# Nanobody mutations against a DUF4123 domain-containing protein

Target, a DUF4123 domain-containing protein from Alkalimarinus: MSSLKSDLQLATLVLSETDAFDYLLIDGVKMEPVLQWVYQHIDNPEWYPLYKNTRYQDVLDISPCLVKVSIESDILHLFESELGPKGAAIWLRSPYELEVLGSTLSRLLWITTEDGRYLHYRFYDPTSLSRLMPALTSDECAELYRGTESITWFNAQQQSWQKMTLPKTEAPLPQPSDLVFKPQWLDALLTANE

Starting nanobody, numbered sequentially along the chain: EVQLVESGGGLVQAGGSLRLSCAASGSTFSSEIRRWYRQAPGKQRELVASIRSSGSTYYVDSVKGRFTISRDNAENTLYLQMNSLKPEDTAVYYCWDLVSYDFLEFYWGQGTQVTVSS

The predicted pose of the binder on its target:
């Protein structure tokens, strides 16, 4: 359980000076059932299941679920004490509204390998984030995660909170398209399973 | 490639019982989550029950206390014991197996019909 200093550090870590919205992205497999948790803790919740309008439409109940939140709510404490350390959620800031951000993030869910295989990628998994981020250049990070201002997650191996902030850009929000992963990105994700 | 085959469906009177089985074949030894779904004519497929590798279970409200999900990892088989059956339980029941959490790889069974008559 975090101390008072840890709570203050997390609140500072997720803050930004920009006018942006706060979101929680909850892993629907680790938080079964995710919508039960959402409706128990948030009055009149606004949420978007990333599997909406995708090939996984038939299993929306395990979808990663993007939920609009407020840093002034009890949700930040639950993220710090439960969801983050369990690897069940990450915190996002974005200037975009829920449906725009959700549909943009959905493009990250599927990747193509060099040999043409089509795989589901859990970009919202804190372990995957901790492995992939160091393997990306600044330009690659901006291309992959455009639409987000920052991502905050708990690195269980280091027992620390980590944050990625995207460089500011004037480029338009990318259109949904299939992602093709470079071999070194895939290698970074896979080597930790050894 | 994993194949899931359901069995144990059929016609039963209201108040009766059925036990569904789902045999998994292929390289599946132990899966993170295994589930039963059902689909009545003209309706969306809905979750019925879920069991994790830890043994933790989840049931939708409409079946709590009447249905029991269990798994036998040695036989690579999933079960659904259905008691106190009602006409509204009539549906095709599907087995579902999440074989890889890392890549969200899952498979559906072909389904088995359960019909509950009054």
């Amino acid at each position: 359980m975090s101390s008072l200093k840890s709570d203050l550090q997390l609140a500072t870590l997720v803050l930004s000076e920009t006018d942006a919205f706060d979101y929680l992205l909850i892993d629907g497999v680790k938080m079964e059932p995710v919508l039960q948790w959402v409706y128990q803790h948030i009055d009149n919740p606004e949420w978007y299941p990333l599997y909406k309008n995708t090939r996984y439409q038939d299993v929306l109940d395990i979808s990663p679920c993007l939920v609009k939140v407020s840093i002034e709510s009890d949700i930040l404490h639950l993220f710090e004490s439960e969801l983050g350390p369990k690897g069940a959620a990450i915190w996002l800031r974005s200037p975009y509204e829920l449906e725009v951000l959700g549909s943009t993030l959905s493009r990250l869910l599927w990747i193509t390998t060099e040999d043409g295989r089509y795989l589901h990628y859990r970009f919202y998994d804190p372990t995957s984030l901790s492995r992939l981020m160091p393997a990306l250049t600044s330009d690659e990070c901006a291309e992959l995660y455009r639409g987000t201002e920052s991502i905050t997650w708990f690195n269980a191996q280091q027992q620390s909170w980590q944050k990625m902030t995207l460089p500011k850009t004037e480029a338009p929000l990318p259109q949904p398209s299939d992602l093709v992963f470079k071999p070194q990105w895939l290698d970074a994700l896979l080597t930790a399973n050894e | 490639e994993v194949q899931l085959v359901e069995s144990g469906g059929g016609l039963v009177q209201a108040g009766g019982s059925l036990r569904l089985s789902c045999a998994a074949s292929g390289s599946t030894f132990s899966s993170e989550i295994r589930r039963w779904y059902r689909q009545a004519p003209g309706k969306q497929r809905e979750l019925v029950a879920s069991i994790r590798s830890s043994g933790s279970t989840y049931y939708v409200d409409s079946v709590k206390g009447r249905f029991t999900i269990s798994r036998d990892n040695a036989e690579n088989t999933l079960y659904l014991q259905m008691n106190s059956l009602k006409p509204e339980d009539t549906a095709v029941y599907y087995c579902w197996d999440l074989v890889s959490y890392d890549f969200l790889e899952f498979y559906w069974g072909q389904g088995t019909q359960v019909t509950v008559s009054s």

Every structure and outcome here reflects how a prediction model sees the interface, and none comes from an experiment.

## Step 1: Y101W

Y101W, in CDR3, is expected to reduce affinity sharply. The parent's Y101 hydrogen-bonds to target D27 and R122 and lies against target V29, K30 and R122. With tryptophan, the nanobody cannot be placed reliably, so its contacts are unknown. The larger ring may not fit, and it lacks tyrosine's hydroxyl. Y101 stays.

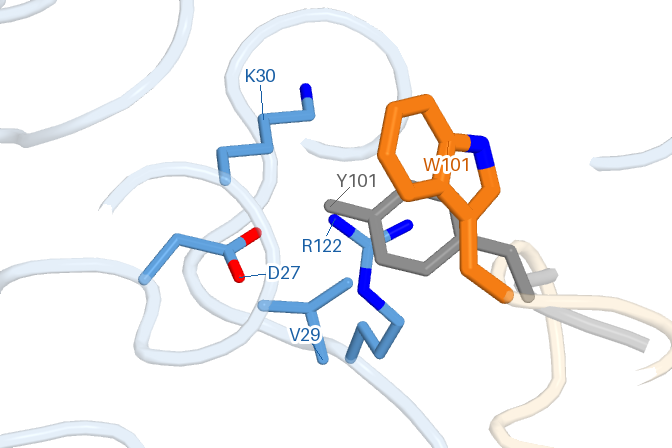
Y101W, with the old side chain in gray, the new one in orange, and target D27, V29, K30 and R122 in blue. Here and below, any dashes link polar atoms that lie close in one sampled model; the text counts only contacts that most of the models share.

## Step 2: D102E

Predicted affinity rises with D102E, also in CDR3. Glutamate keeps the aspartate's salt bridge and backbone hydrogen bond to target R122 but gives up a hydrogen bond to target N193. The longer side chain may sit more comfortably, though no new contact explains the gain. This variant becomes the parent.

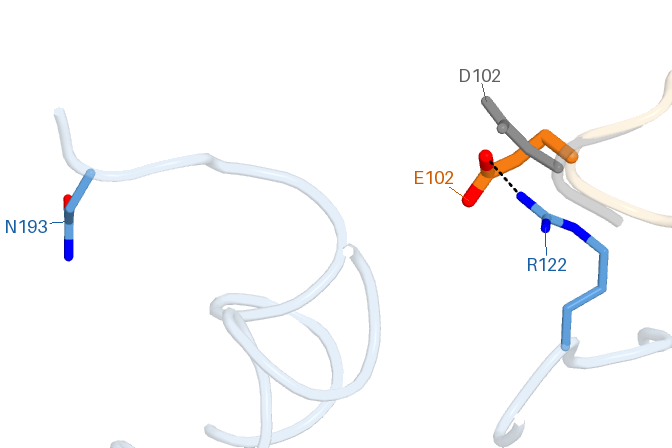
D102E beside target R122 and N193.

## Step 3: L104M

The CDR3 mutation L104M is expected to enhance affinity. Leucine rests against target H120 and R122 and makes a backbone hydrogen bond to target Y56. Methionine retains these and also reaches target V29 and I62, which suggests that a long, flexible side chain covers this hydrophobic surface better. M104 is carried forward.

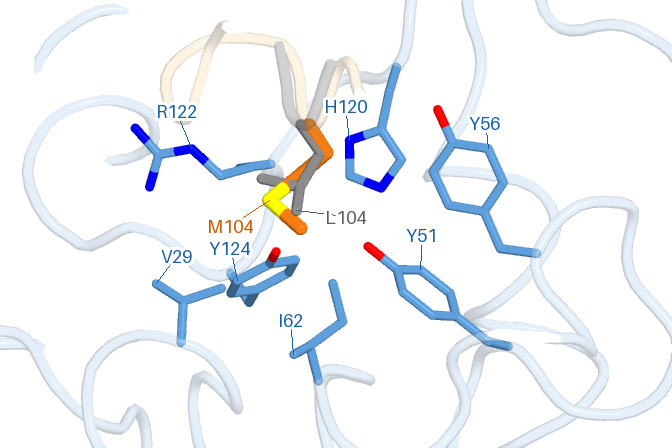
L104M among target V29, Y56, I62, H120 and R122.

## Step 4: R35Y

With R35Y, in CDR1, predicted affinity falls steeply. The parent's arginine forms salt bridges to target E32 and D61, whereas the variant has no dependable modelled placement. A neutral ring probably cannot replace a positive charge between these acidic residues. The mutation is dropped.

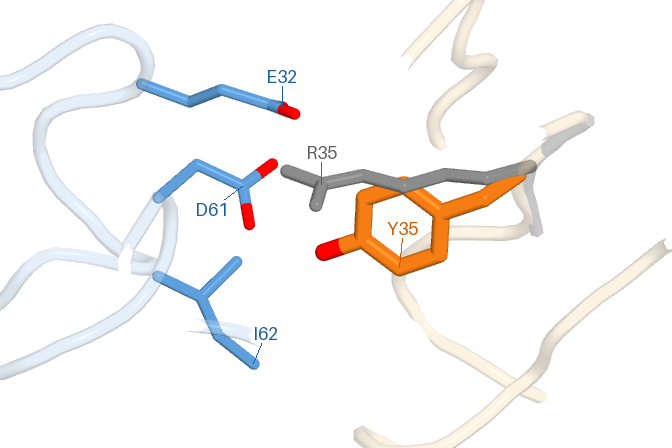
R35Y overlaid on the parent's pose, with target E32, D61 and I62.

## Step 5: F106W

F106W, in CDR3, is expected to reduce affinity greatly. Tryptophan contacts target Y56 and V59 just as phenylalanine does, so the contacts do not account for the loss. The bulkier indole may be harder to accommodate. The parent is unchanged.

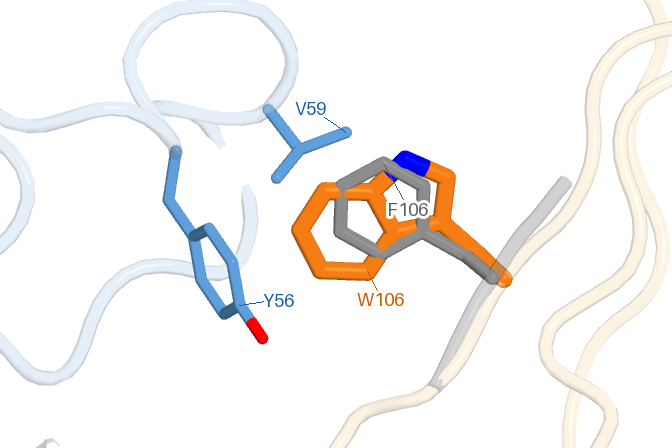
F106W next to target Y56 and V59.

## Step 6: L98V

Predicted affinity falls with L98V in CDR3. Leucine leans on target V29, while the shorter valine makes no consistent target contact. Elsewhere, binder Y37 and S50 lose their hydrogen bonds to target D61 and E32, respectively, and binder Y58 leaves target P33. New contacts, including a hydrogen bond from binder S100 to target R122, apparently do not compensate. L98 is retained.

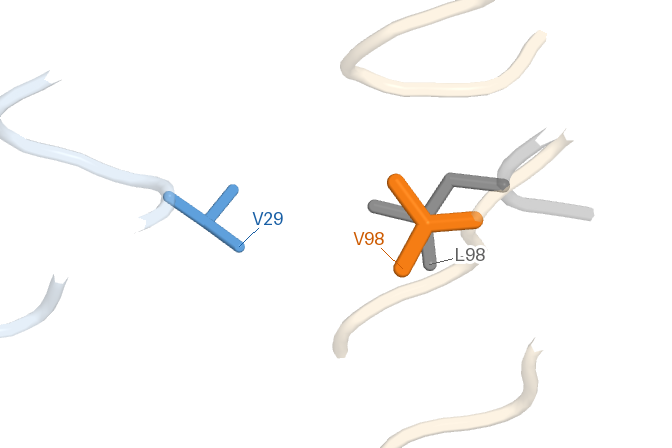
L98V near target V29.

## Step 7: F106Y

F106Y is expected to enhance affinity. Tyrosine preserves the ring's contacts with target Y56 and V59, and adds packing and a hydrogen bond with target D58. A hydroxyl suits that carboxylate and adds little bulk, which may be why tyrosine fares better than tryptophan.

Nearby, binder R35 settles against target E32, and binder M104 against target Y51. Binder Y101 trades its hydrogen bonding with target R122 for a bond to target Y124 and loses contact with target K30. Y106 joins E102 and M104 in the parent.

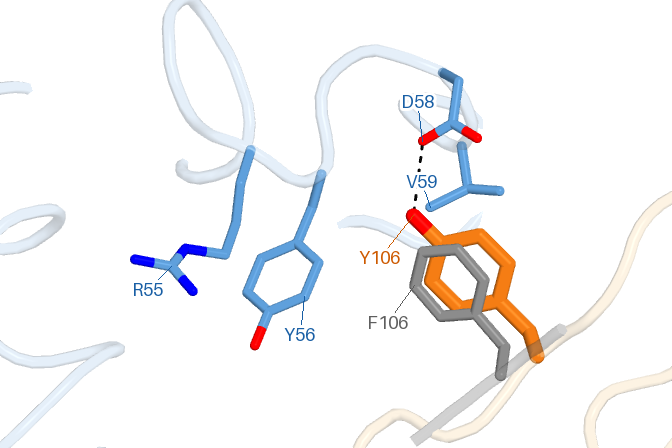
F106Y alongside target R55, Y56, D58 and V59.

## Step 8: S50N

S50N, in CDR2, is expected to reduce affinity. Asparagine hydrogen-bonds to target E32 as serine does, but binder R35 no longer packs against that glutamate. The larger amide may crowd the site, though the contacts give little evidence. S50 stays.

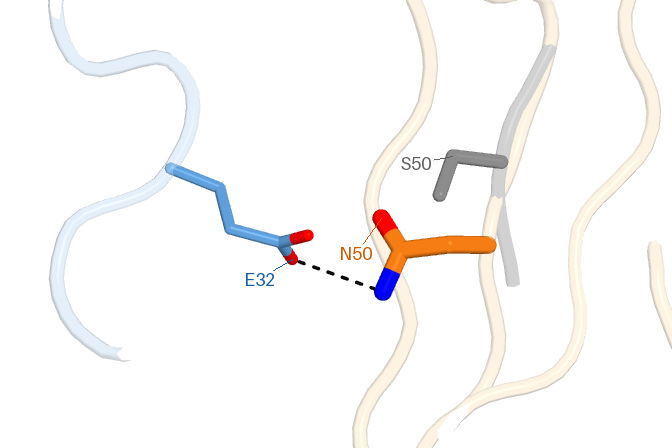
S50N with target E32.

## Step 9: E32M

Predicted affinity falls with E32M in the binder's CDR1. The original glutamate only grazes target V29, and methionine packs against it. This closer contact does not explain the result; perhaps the position is better served by a polar side chain. The parent keeps its glutamate.

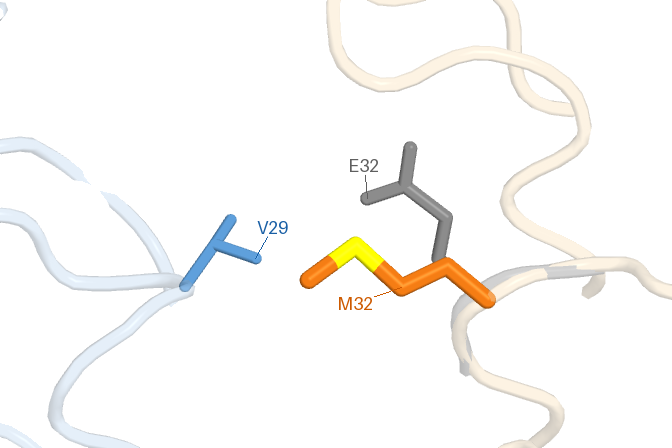
Binder mutation E32M beside target V29.

## Step 10: E102K

E102K leaves predicted affinity about the same. In the current parent, E102 only brushes target H120 and R122, and lysine is similarly loose against these residues and target L190. Tolerance of a charge reversal suggests that the salt bridge seen in step 2 matters little in this parent. E102 is kept.

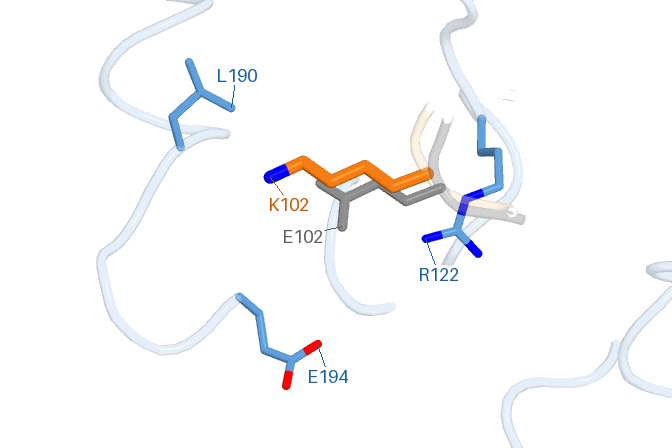
E102K near target R122, L190 and E194.

## Step 11: L98Q

L98Q is expected to reduce affinity substantially. Leucine's packing against target V29 gives way to glancing contact with target V29 and I62. Binder Y101 regains a hydrogen bond to target R122 but loses its bond to target Y124 and its packing with target D27, and binder R35 stops packing against target E32. Together with L98V, this suggests that the position needs both reach and hydrophobicity. The mutation is discarded.

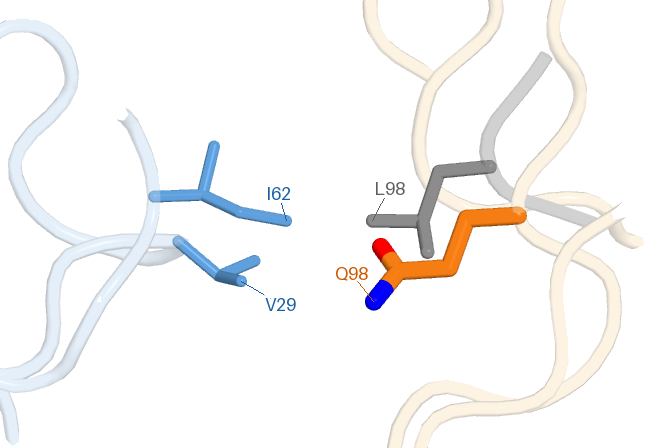
L98Q with target V29 and I62.

## Step 12: M104V

Predicted affinity falls sharply with M104V. Methionine in this parent lies against target Y51, Y56, I62 and H120. Valine packs only with target H120 and R122, while making backbone hydrogen bonds to target Y56 and H120.

The nanobody also shifts: its framework Y37 loses hold of target D61, and its E102 forms a salt bridge with target R131. A short, branched side chain probably cannot fill the space methionine occupies, consistent with leucine's poorer showing in step 3. M104 remains.

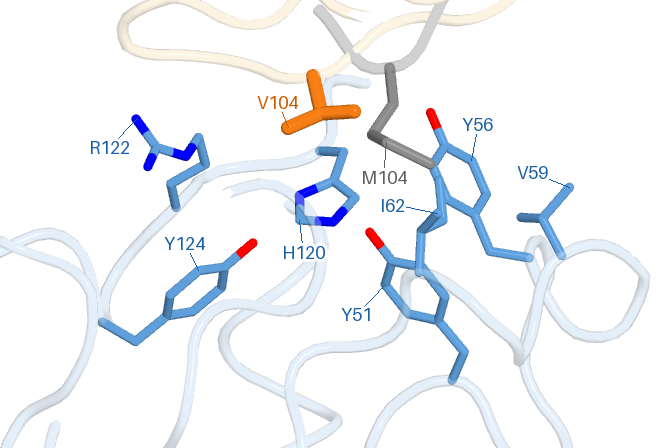
M104V among target Y51, Y56, I62, H120 and R122.

## Step 13: Y101L

Y101L is expected to reduce affinity. Leucine maintains packing with target V29 and R122, but loses tyrosine's hydrogen bonds to target D27 and Y124 and its packing against D27. Hydrophobic contact alone seems insufficient at this partly polar site. The parent retains Y101.

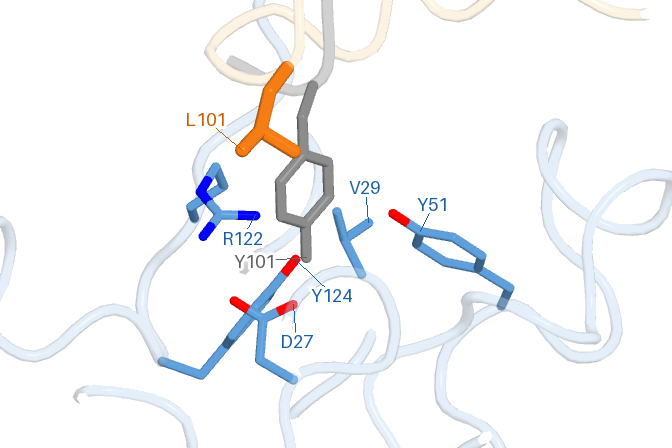
Y101L near target D27, V29, Y51, R122 and Y124.

## Step 14: W96Y

W96Y, in CDR3, brings a large fall in predicted affinity. Tryptophan spans target V59 and I62, while tyrosine reaches only V59. Binder R35 also loses its packing with target E32. The broad indole likely covers this aliphatic patch better than a smaller, hydroxyl-bearing ring. W96 stays.

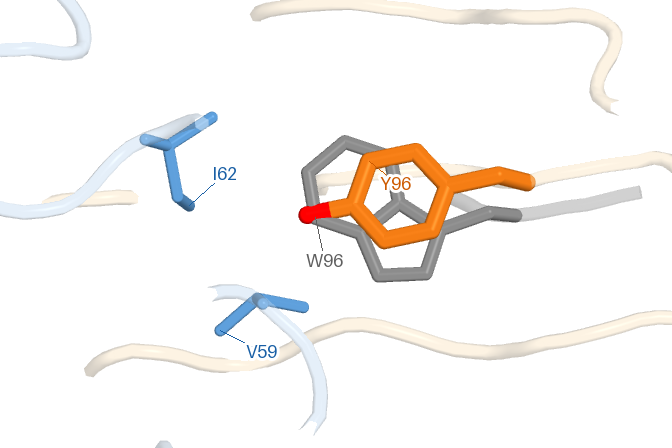
W96Y beside target V59 and I62.

## Step 15: I33M

Predicted affinity rises with I33M in CDR1. Isoleucine scarcely reaches target V29 and E32, whereas methionine packs against them, although binder R35 gives up its own packing with target E32. The longer, unbranched side chain plausibly closes a gap. M33 is carried forward.

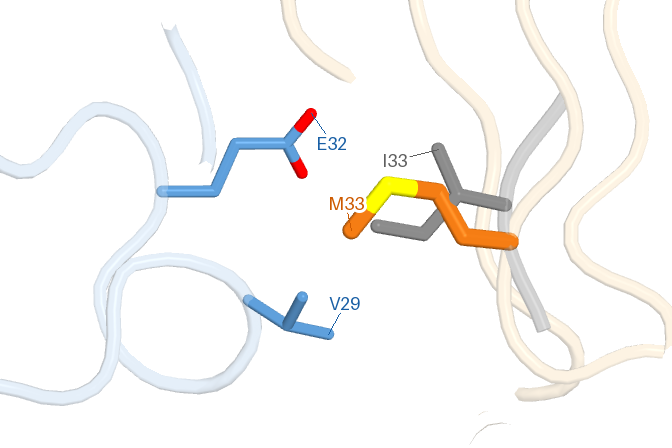
I33M next to target V29 and E32.

## Final design

The best design is I33M/D102E/L104M/F106Y, with predicted affinity far above that of the starting nanobody and a confidently modelled interface.

Final sequence: EVQLVESGGGLVQAGGSLRLSCAASGSTFSSEMRRWYRQAPGKQRELVASIRSSGSTYYVDSVKGRFTISRDNAENTLYLQMNSLKPEDTAVYYCWDLVSYEFMEYYWGQGTQVTVSS

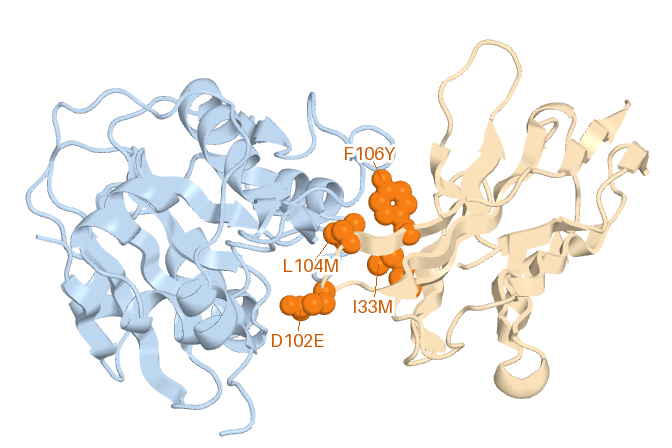
The final complex, with the target in pale blue, the binder in pale orange and the mutated side chains as orange spheres.

## What this target wants

The predictions favor hydrophobic side chains with enough reach: binder M33 and L98 against target V29, binder W96 across target V59 and I62, and binder M104 against target Y51 and H120.

They also favor positive charge or hydrogen-bond donors facing the target's acidic residues. Binder R35 bridges target E32 and D61, and the small binder S50 bonds to that same glutamate. Binder Y101 and Y106 combine ring packing with hydrogen bonds to target D27 and D58, respectively. Binder Y37, R52 and W108 add polar contacts but are untested. At binder position 102, glutamate is preferred to aspartate, yet lysine does about as well as glutamate.

In the binder, the predictions argue against valine at 98 or 104, glutamine at 98, tyrosine at 35 or 96, and leucine at 101. Extra size or hydrophobicity is no general remedy: tryptophan at 101 or 106, asparagine at 50 and methionine at 32 are all expected to reduce affinity.